Q: The target is a bacterial LysR family transcriptional regulator.

Target sequence: MEAFMEKKKKFHVRSKIWVQDEDGEVVFGLGRLRILEAIQRQGSIRAAAAELNMGYRAIWARIRATEERLGTSILEKKQGGRSGGGSCLTSMGERLARDFRILQNVVERETDHTFADTLEADLDEVGKMVLPQREK

Starting minibinder: SEELRNALRRLIELIKEGEAAAEEDADKEFFSAARAYAQSLLRRAEENPGDPALLKELEEKRRELEDMVKDVLREMAEKAAQ

Structure prediction before any mutation:
Amino acid sequence: MEAFMEKKKKFHVRSKIWVQDEDGEVVFGLGRLRILEAIQRQGSIRAAAAELNMGYRAIWARIRATEERLGTSILEKKQGGRSGGGSCLTSMGERLARDFRILQNVVERETDHTFADTLEADLDEVGKMVLPQREK
Amino acid sequence: SEELRNALRRLIELIKEGEAAAEEDADKEFFSAARAYAQSLLRRAEENPGDPALLKELEEKRRELEDMVKDVLREMAEKAAQ
């Protein structure tokens, strides 16, 4: 089902959630979820980097930070293809990606519904005129 | 073995130097992750000194990390020379 909306000022809400440890360090979130999903689709970090328009080392750093904070691996070399240069998710990495995608989708759905019931009409009205100044 | 552990200790010191010298956020993020990763490799080598298969795996990971670290250091030095 595709939206056939005209080009007008139209607003929508976005949701960003993440998992933190007891010290407040980010363990996993939407950005890292997209990285793992791209690795699943592509079979390598390099191909995932190309898909996401990210640097290889930036992806590497984020993955290693998550592994360090979790205390377990989420990425491993592709079995049987050592010199073939591939990567795949560990069992934990697969579960983390699957379960976080479910959580993200539920949160997005509920947030979008609440936005439609509350702020959307207010913002549609303002979008025809001038947005209010940011309060401090 | 002791050879791997010493190589990892030297690599960790090199990473710390890079971390201290990094000016861009992307480089700081890389060195921070690299330091933690190298420290993890060292801990695993220390905890398993008699496991040849694991030590071979750790040595491969050390070499891959060291290559990345040297590439980043080289790129930083090239930018500083401009």

All structures and outcomes here come from computer prediction, not laboratory measurement.

Is predicted binding worse or better with A to R at binder position 33, A to G at 36 and Y to F at 37?

A: Far worse. In the starting binder's second helix, A33 touches target A61, A36 touches target E68, and Y37 lies against target W60 and R64. The variant has no reliable placement. Arginine may crowd a space suited to alanine, but no substitution is isolated.

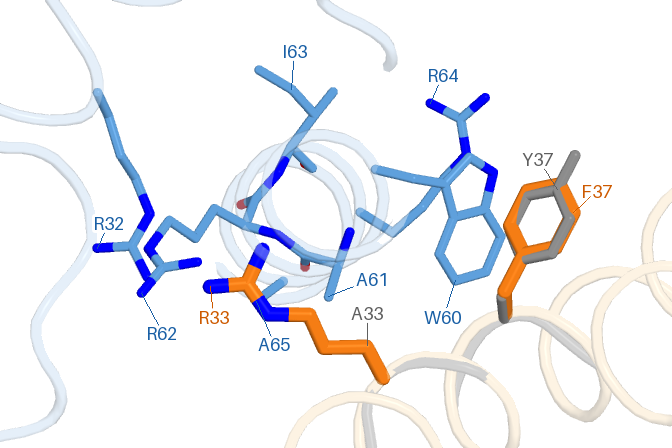
Substitutions at 33 and 37 overlaid on the earlier pose near target W60, A61 and R64, with old side chains gray, new ones orange and target residues blue. Each close-up shows one of several predicted models, with close polar atoms joined by dashes; the text counts only contacts that most of the models share.

Q: What is the expected outcome of E to K at both 60 and 64?

A: Predicted binding is much impaired. Both third-helix glutamates form salt bridges with target K77, and with lysines the pose becomes uncertain. Repulsion between positive charges is a plausible cause.

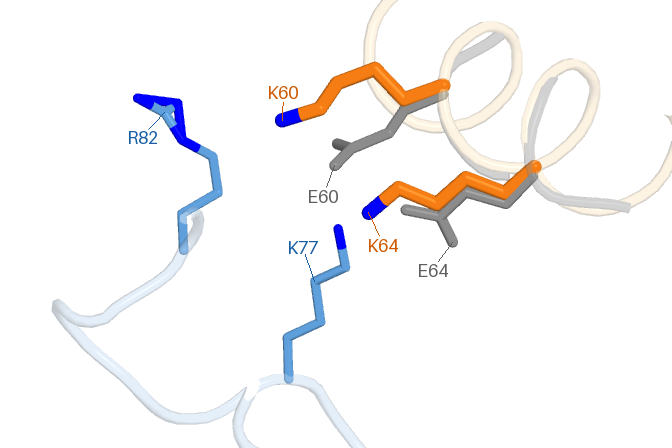
Lysines at 60 and 64 overlaid on the earlier pose near target K77 and R82.

Q: What do R to Q at position 5 and E to R at 47 do to binding?

A: They strengthen it in the prediction, giving a new running best. Neither position, in the first and second helices respectively, contacts the target steadily before or after, and binder E60 loses its bridge to target K77. The contacts don't explain the gain.

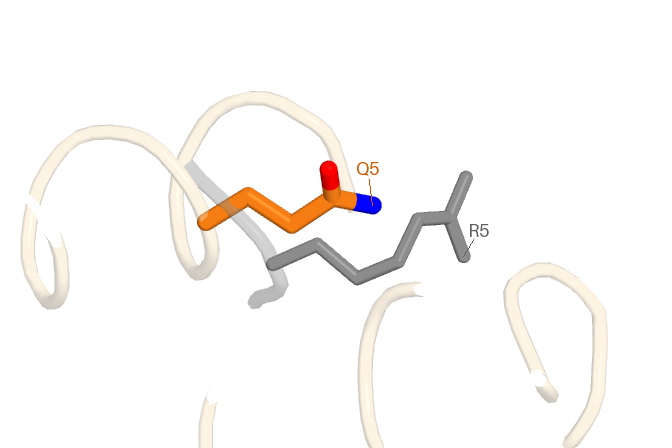
R to Q at position 5, with no target residue nearby.

Q: Do E to Y at position 29, F to V at 30 and A to Q at 33 cost us anything?

A: Yes, much predicted binding is lost, and no dependable pose remains. These second-helix substitutions remove the charge pairing with target R62, shrink the side chain covering target R57 and W60, and enlarge the one facing target A61. Any could be responsible.

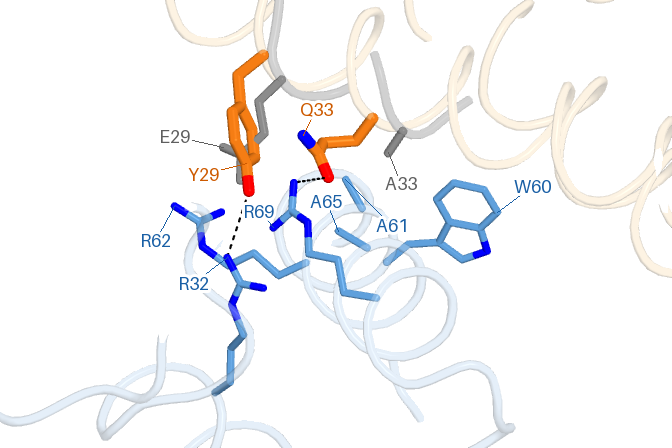
Substitutions at 29 and 33 near target W60, A61 and R62.

Q: Is the variant with D to P at position 25 and L to D at 73 expected to bind less well than the running best?

A: Yes, weaker binding is predicted. Neither position holds a steady target contact, though binder E29 stops packing against target R62. Proline in the second helix, or a charge replacing leucine in the third, may unsettle the fold.

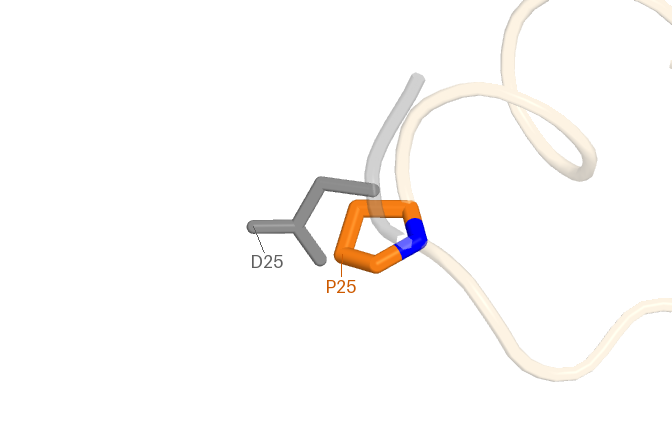
D to P at position 25, with no target residue nearby.

Q: Is predicted binding worse or better with E to K at position 29 and Y to F at 37?

A: Far worse, with no trustworthy placement. Lysine puts a positive charge where glutamate pairs with target R62, while phenylalanine drops the hydroxyl from the ring beside target W60 and R64. Their effects can't be separated.

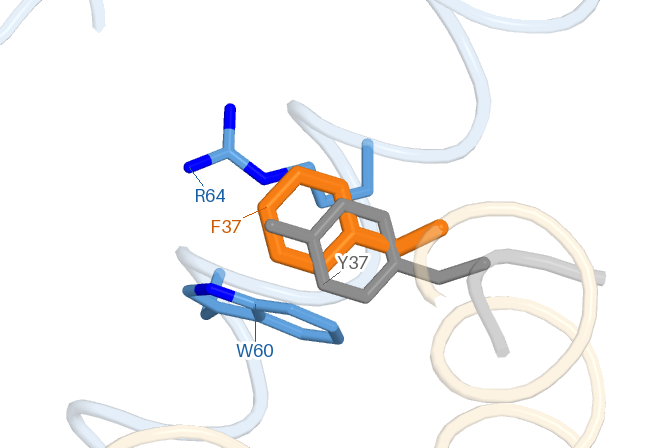
Y to F at position 37 near target W60 and R64.

Q: What is expected from A to N at position 34, E to D at 64 and L to S at 65?

A: Predicted binding is far below the running best's, and the pose is unresolved. Binder A34 and L65 meet target W60 from the second and third helices, and polar replacements probably suit that large ring poorly. Aspartate also shortens the reach toward target K77.

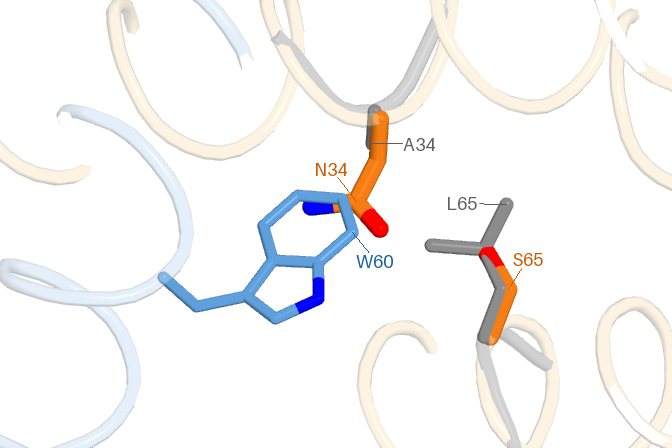
Substitutions at 34 and 65 overlaid on the earlier pose near target W60.

Q: What do M to I at position 68 and D to W at 71 do?

A: They greatly weaken predicted binding. In the third helix, M68 rests on target W60 and D71 only grazes target R57. The variant finds no convincing pose, perhaps because branched isoleucine and bulky tryptophan fit less easily there.

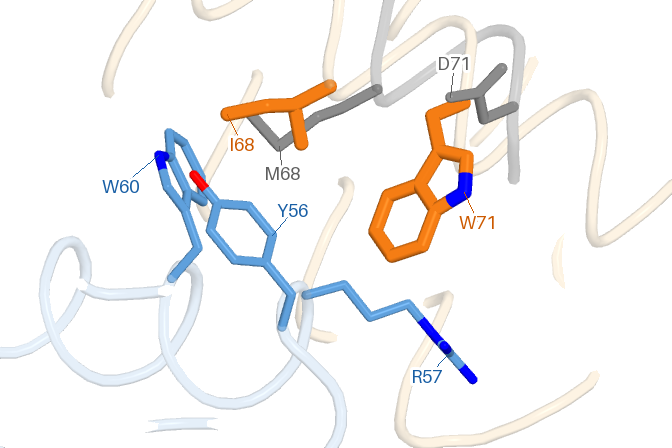
Substitutions at 68 and 71 near target Y56, R57 and W60.

Q: Do S to D at position 32 and V to A at 72 cost anything?

A: No, predicted binding improves, and this becomes the running best. Third-helix A72 touches target R57 just as valine does. Second-helix position 32 stays without a steady partner, and binder E29 loses its packing against target R62. Alanine favors helices, which might help, but no new contact explains the gain.

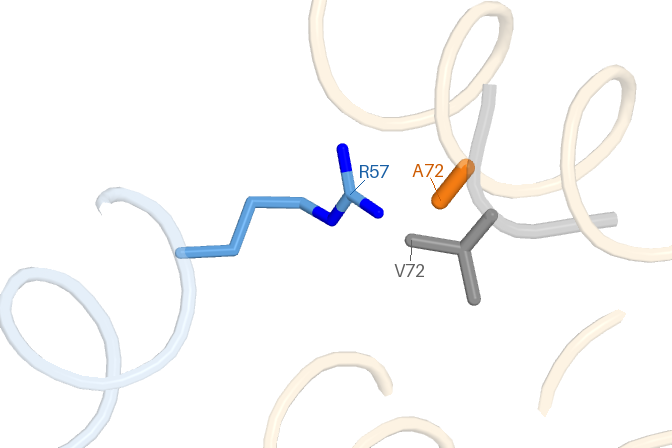
V to A at position 72 beside target R57.

Q: Is the variant with F to L at position 30 and A to Y at 36 expected to bind less well?

A: Yes, weaker binding is predicted. Where alanine only brushes target E68, tyrosine packs against target A65 and R69 and hydrogen-bonds to R69 and the V26 backbone. But the binder shifts: L30 keeps target R57 while losing W60, and binder A34 and L65 also leave that ring. The new contacts, including a bridge from binder D32 to target R62, apparently don't compensate.

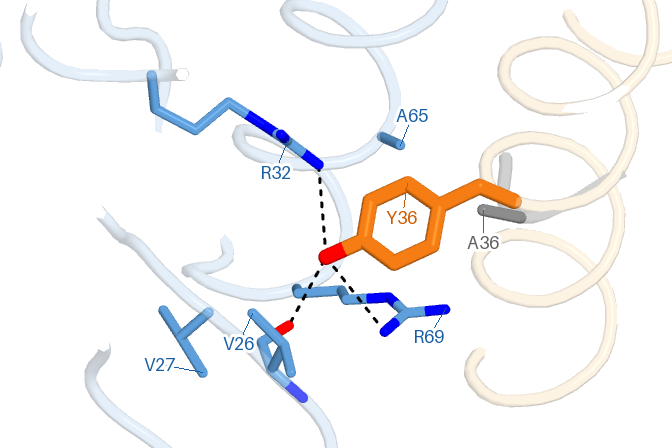
A to Y at position 36 near target V26, A65 and R69, with the old binder overlaid on the new pose.

Q: Is predicted binding worse or better with A to Q at position 33, L to P at 65 and E to L at 75?

A: Far worse, with no settled pose. Glutamine adds bulk facing target A61, proline probably disrupts the third helix where it meets target W60, and leucine cannot keep the salt bridge to target R57.

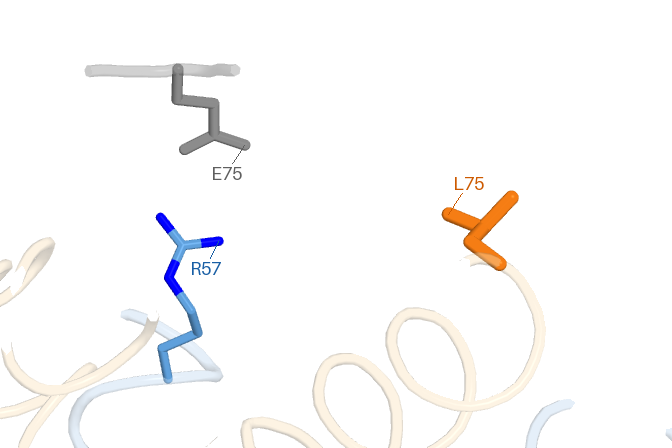
E to L at position 75 overlaid on the earlier pose near target R57.

Q: What is expected from Y to F at position 37 and L to F at 65?

A: Modelled binding is severely impaired, and the placement is unreliable. Both original residues lie against target W60. The replacements remain hydrophobic, so the fit may depend on precise shape or on the tyrosine hydroxyl.

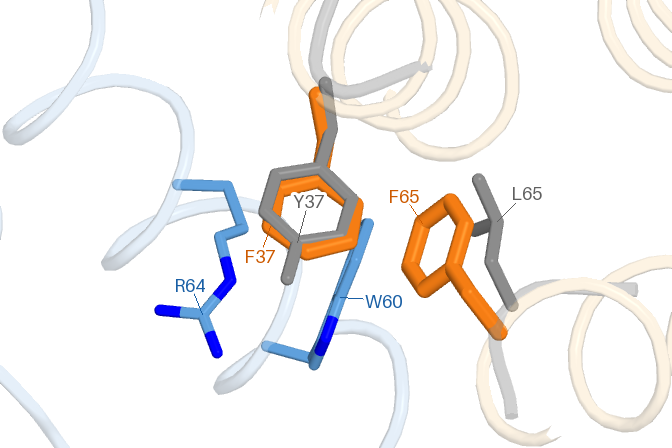
Phenylalanines at 37 and 65 overlaid on the earlier pose near target W60 and R64.

Q: What do E to A at position 13, A to G at 36 and D to Q at 67 do?

A: They strengthen predicted binding and are carried forward. Positions 13 and 67, in the first and third helices, have no steady target contact. The binder shifts, and the G36 backbone hydrogen-bonds to target R69. Binder F30 trades target W60 for A58 and A61, and binder Y37 gains target A65. Binder A34 leaves target W60, and E29 loses its bridge to target R62. Glycine may permit a closer approach, although it isn't tested alone and also appears in the much poorer first variant.

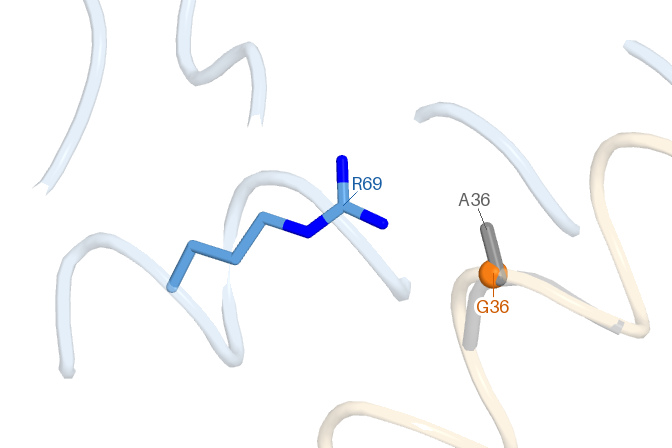
A to G at position 36 near target R69, with the old binder overlaid on the new pose.

Q: Do Y to F at position 37, R to P at 47 and E to H at 75 cost anything?

A: Yes, the predicted loss is large. F37 keeps the tyrosine's contacts with target W60, R64, A65 and E68. However, proline removes the bridge that binder R47 now makes to target D23, histidine gives up the bridge to target R57, and binder A72 loses R57 too. The missing charge pairs are plausible causes.

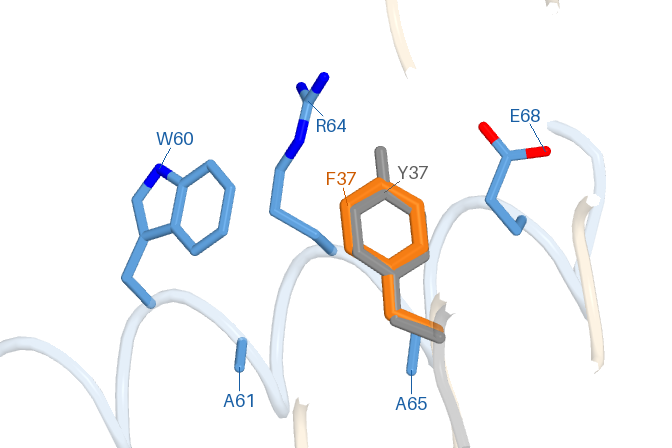
Y to F at position 37 among target W60, A61, R64, A65 and E68.

Q: Is the variant with A to D at position 26, M to F at 68 and A to V at 72 expected to bind less well?

A: Yes, far weaker binding is predicted, without a credible pose. Second-helix A26 skims target G55 and A58, binder M68 covers target R57 and W60, and binder A72 touches R57. Every replacement is larger, so crowding is possible.

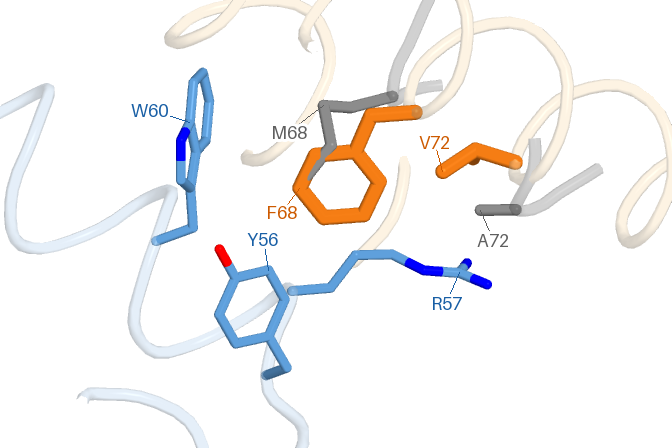
Substitutions at 68 and 72 near target Y56, R57 and W60.

Q: Is predicted binding worse or better with S to D at position 40 and L to A at 65?

A: Worse. Second-helix S40 touches target E68 and hydrogen-bonds to target R69, while binder L65 meets target W60. Neither replacement keeps a steady contact: aspartate may be repelled by E68, and alanine is probably too short. The binder shifts, returning its F30 and A34 to W60 but losing the G36 bond to R69.

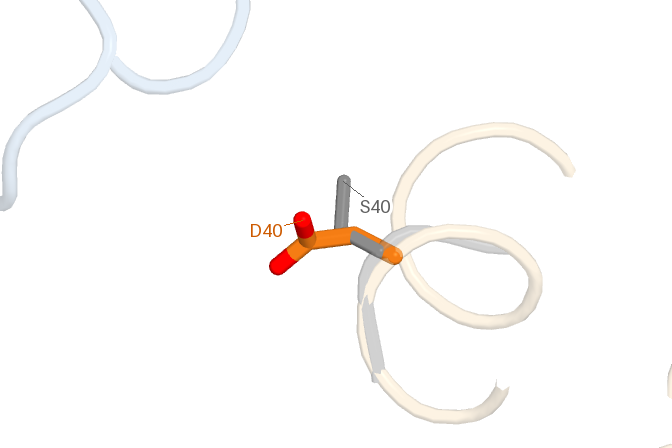
S to D at position 40, with the old binder overlaid on the new pose and no target residue nearby.

Q: What is expected from F to W at position 30, R to Y at 43 and R to H at 44?

A: Computed binding is much impaired, and the pose is indeterminate. In the second helix, R43 bridges to target D23 and E25, and R44 to target E68. Tyrosine and histidine are poor substitutes for those charges, and tryptophan may overfill the space beside target R57, A58 and A61.

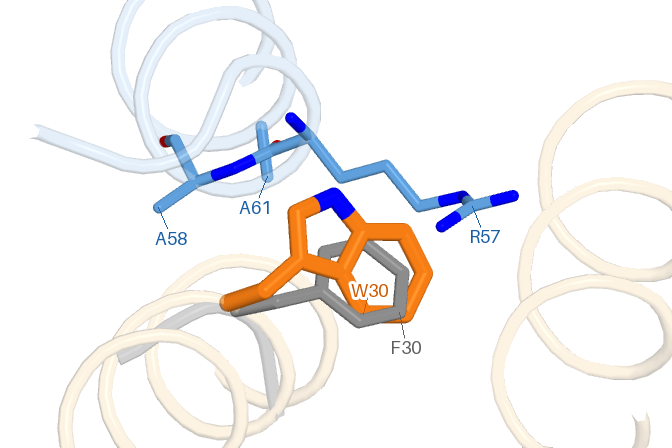
F to W at position 30 overlaid on the earlier pose near target R57, A58 and A61.

Q: What do D to E at position 32 and R to F at 44 do?

A: They weaken predicted binding. Position 32 still has no steady partner, and F44 loses the arginine's packing and salt bridge with target E68. The binder shifts, restoring its E29 bridge to target R62 but losing the G36 bond to target R69 and F30's contacts with target A58 and A61. This suggests that R44 helps hold the pose.

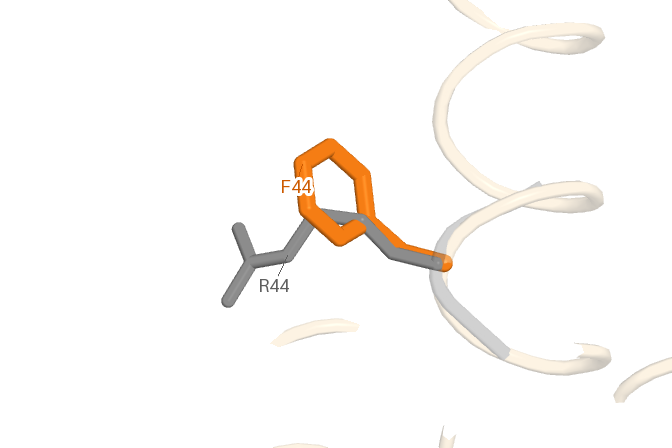
R to F at position 44, with the old binder overlaid on the new pose and no target residue nearby.

Q: Which design is best overall?

A: The one carrying Q5, A13, D32, G36, R47, Q67 and A72. Its predicted binding is far better than the start's, and its interface is modelled with confidence.

Final sequence: SEELQNALRRLIALIKEGEAAAEEDADKEFFDAARGYAQSLLRRAERNPGDPALLKELEEKRRELEQMVKDALREMAEKAAQ

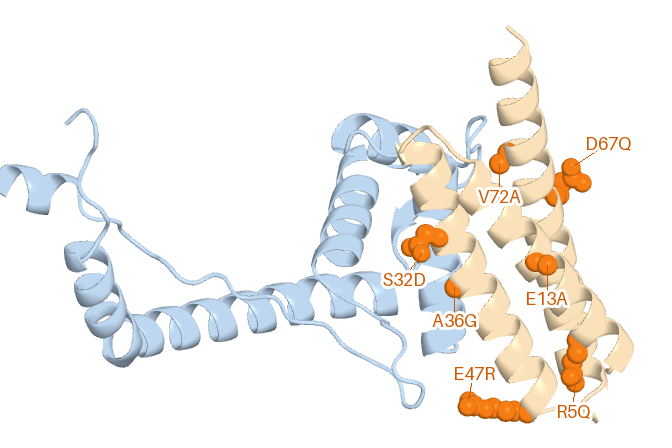
The final complex, with the target pale blue, the binder pale orange and side chains that differ from the start as orange spheres.

Q: What does this target want from a binder?

A: The predictions favor nonpolar cover for the target helix running from R57 to R69. Binder F30 lies over target R57, A58 and A61, while binder Y37, L65 and M68 surround target W60. Small side chains at binder positions 33, 36, 40 and 72 fit alongside, with G36 and S40 hydrogen-bonding to target R69.

They also favor complementary charges. Binder R43 and R47 pair with the target's acidic loop at D23, with R43 also reaching E25. Binder R44 and K61 pair with target E68, binder E64 with target R64, and binder E75 with target R57.

They disfavor variants that remove these charges, enlarge the small residues, put proline in a helix or put polar residues against target W60. Every variant with phenylalanine at binder position 37 also fares much worse. Since the substitutions always come in groups, these preferences for individual positions remain inferences.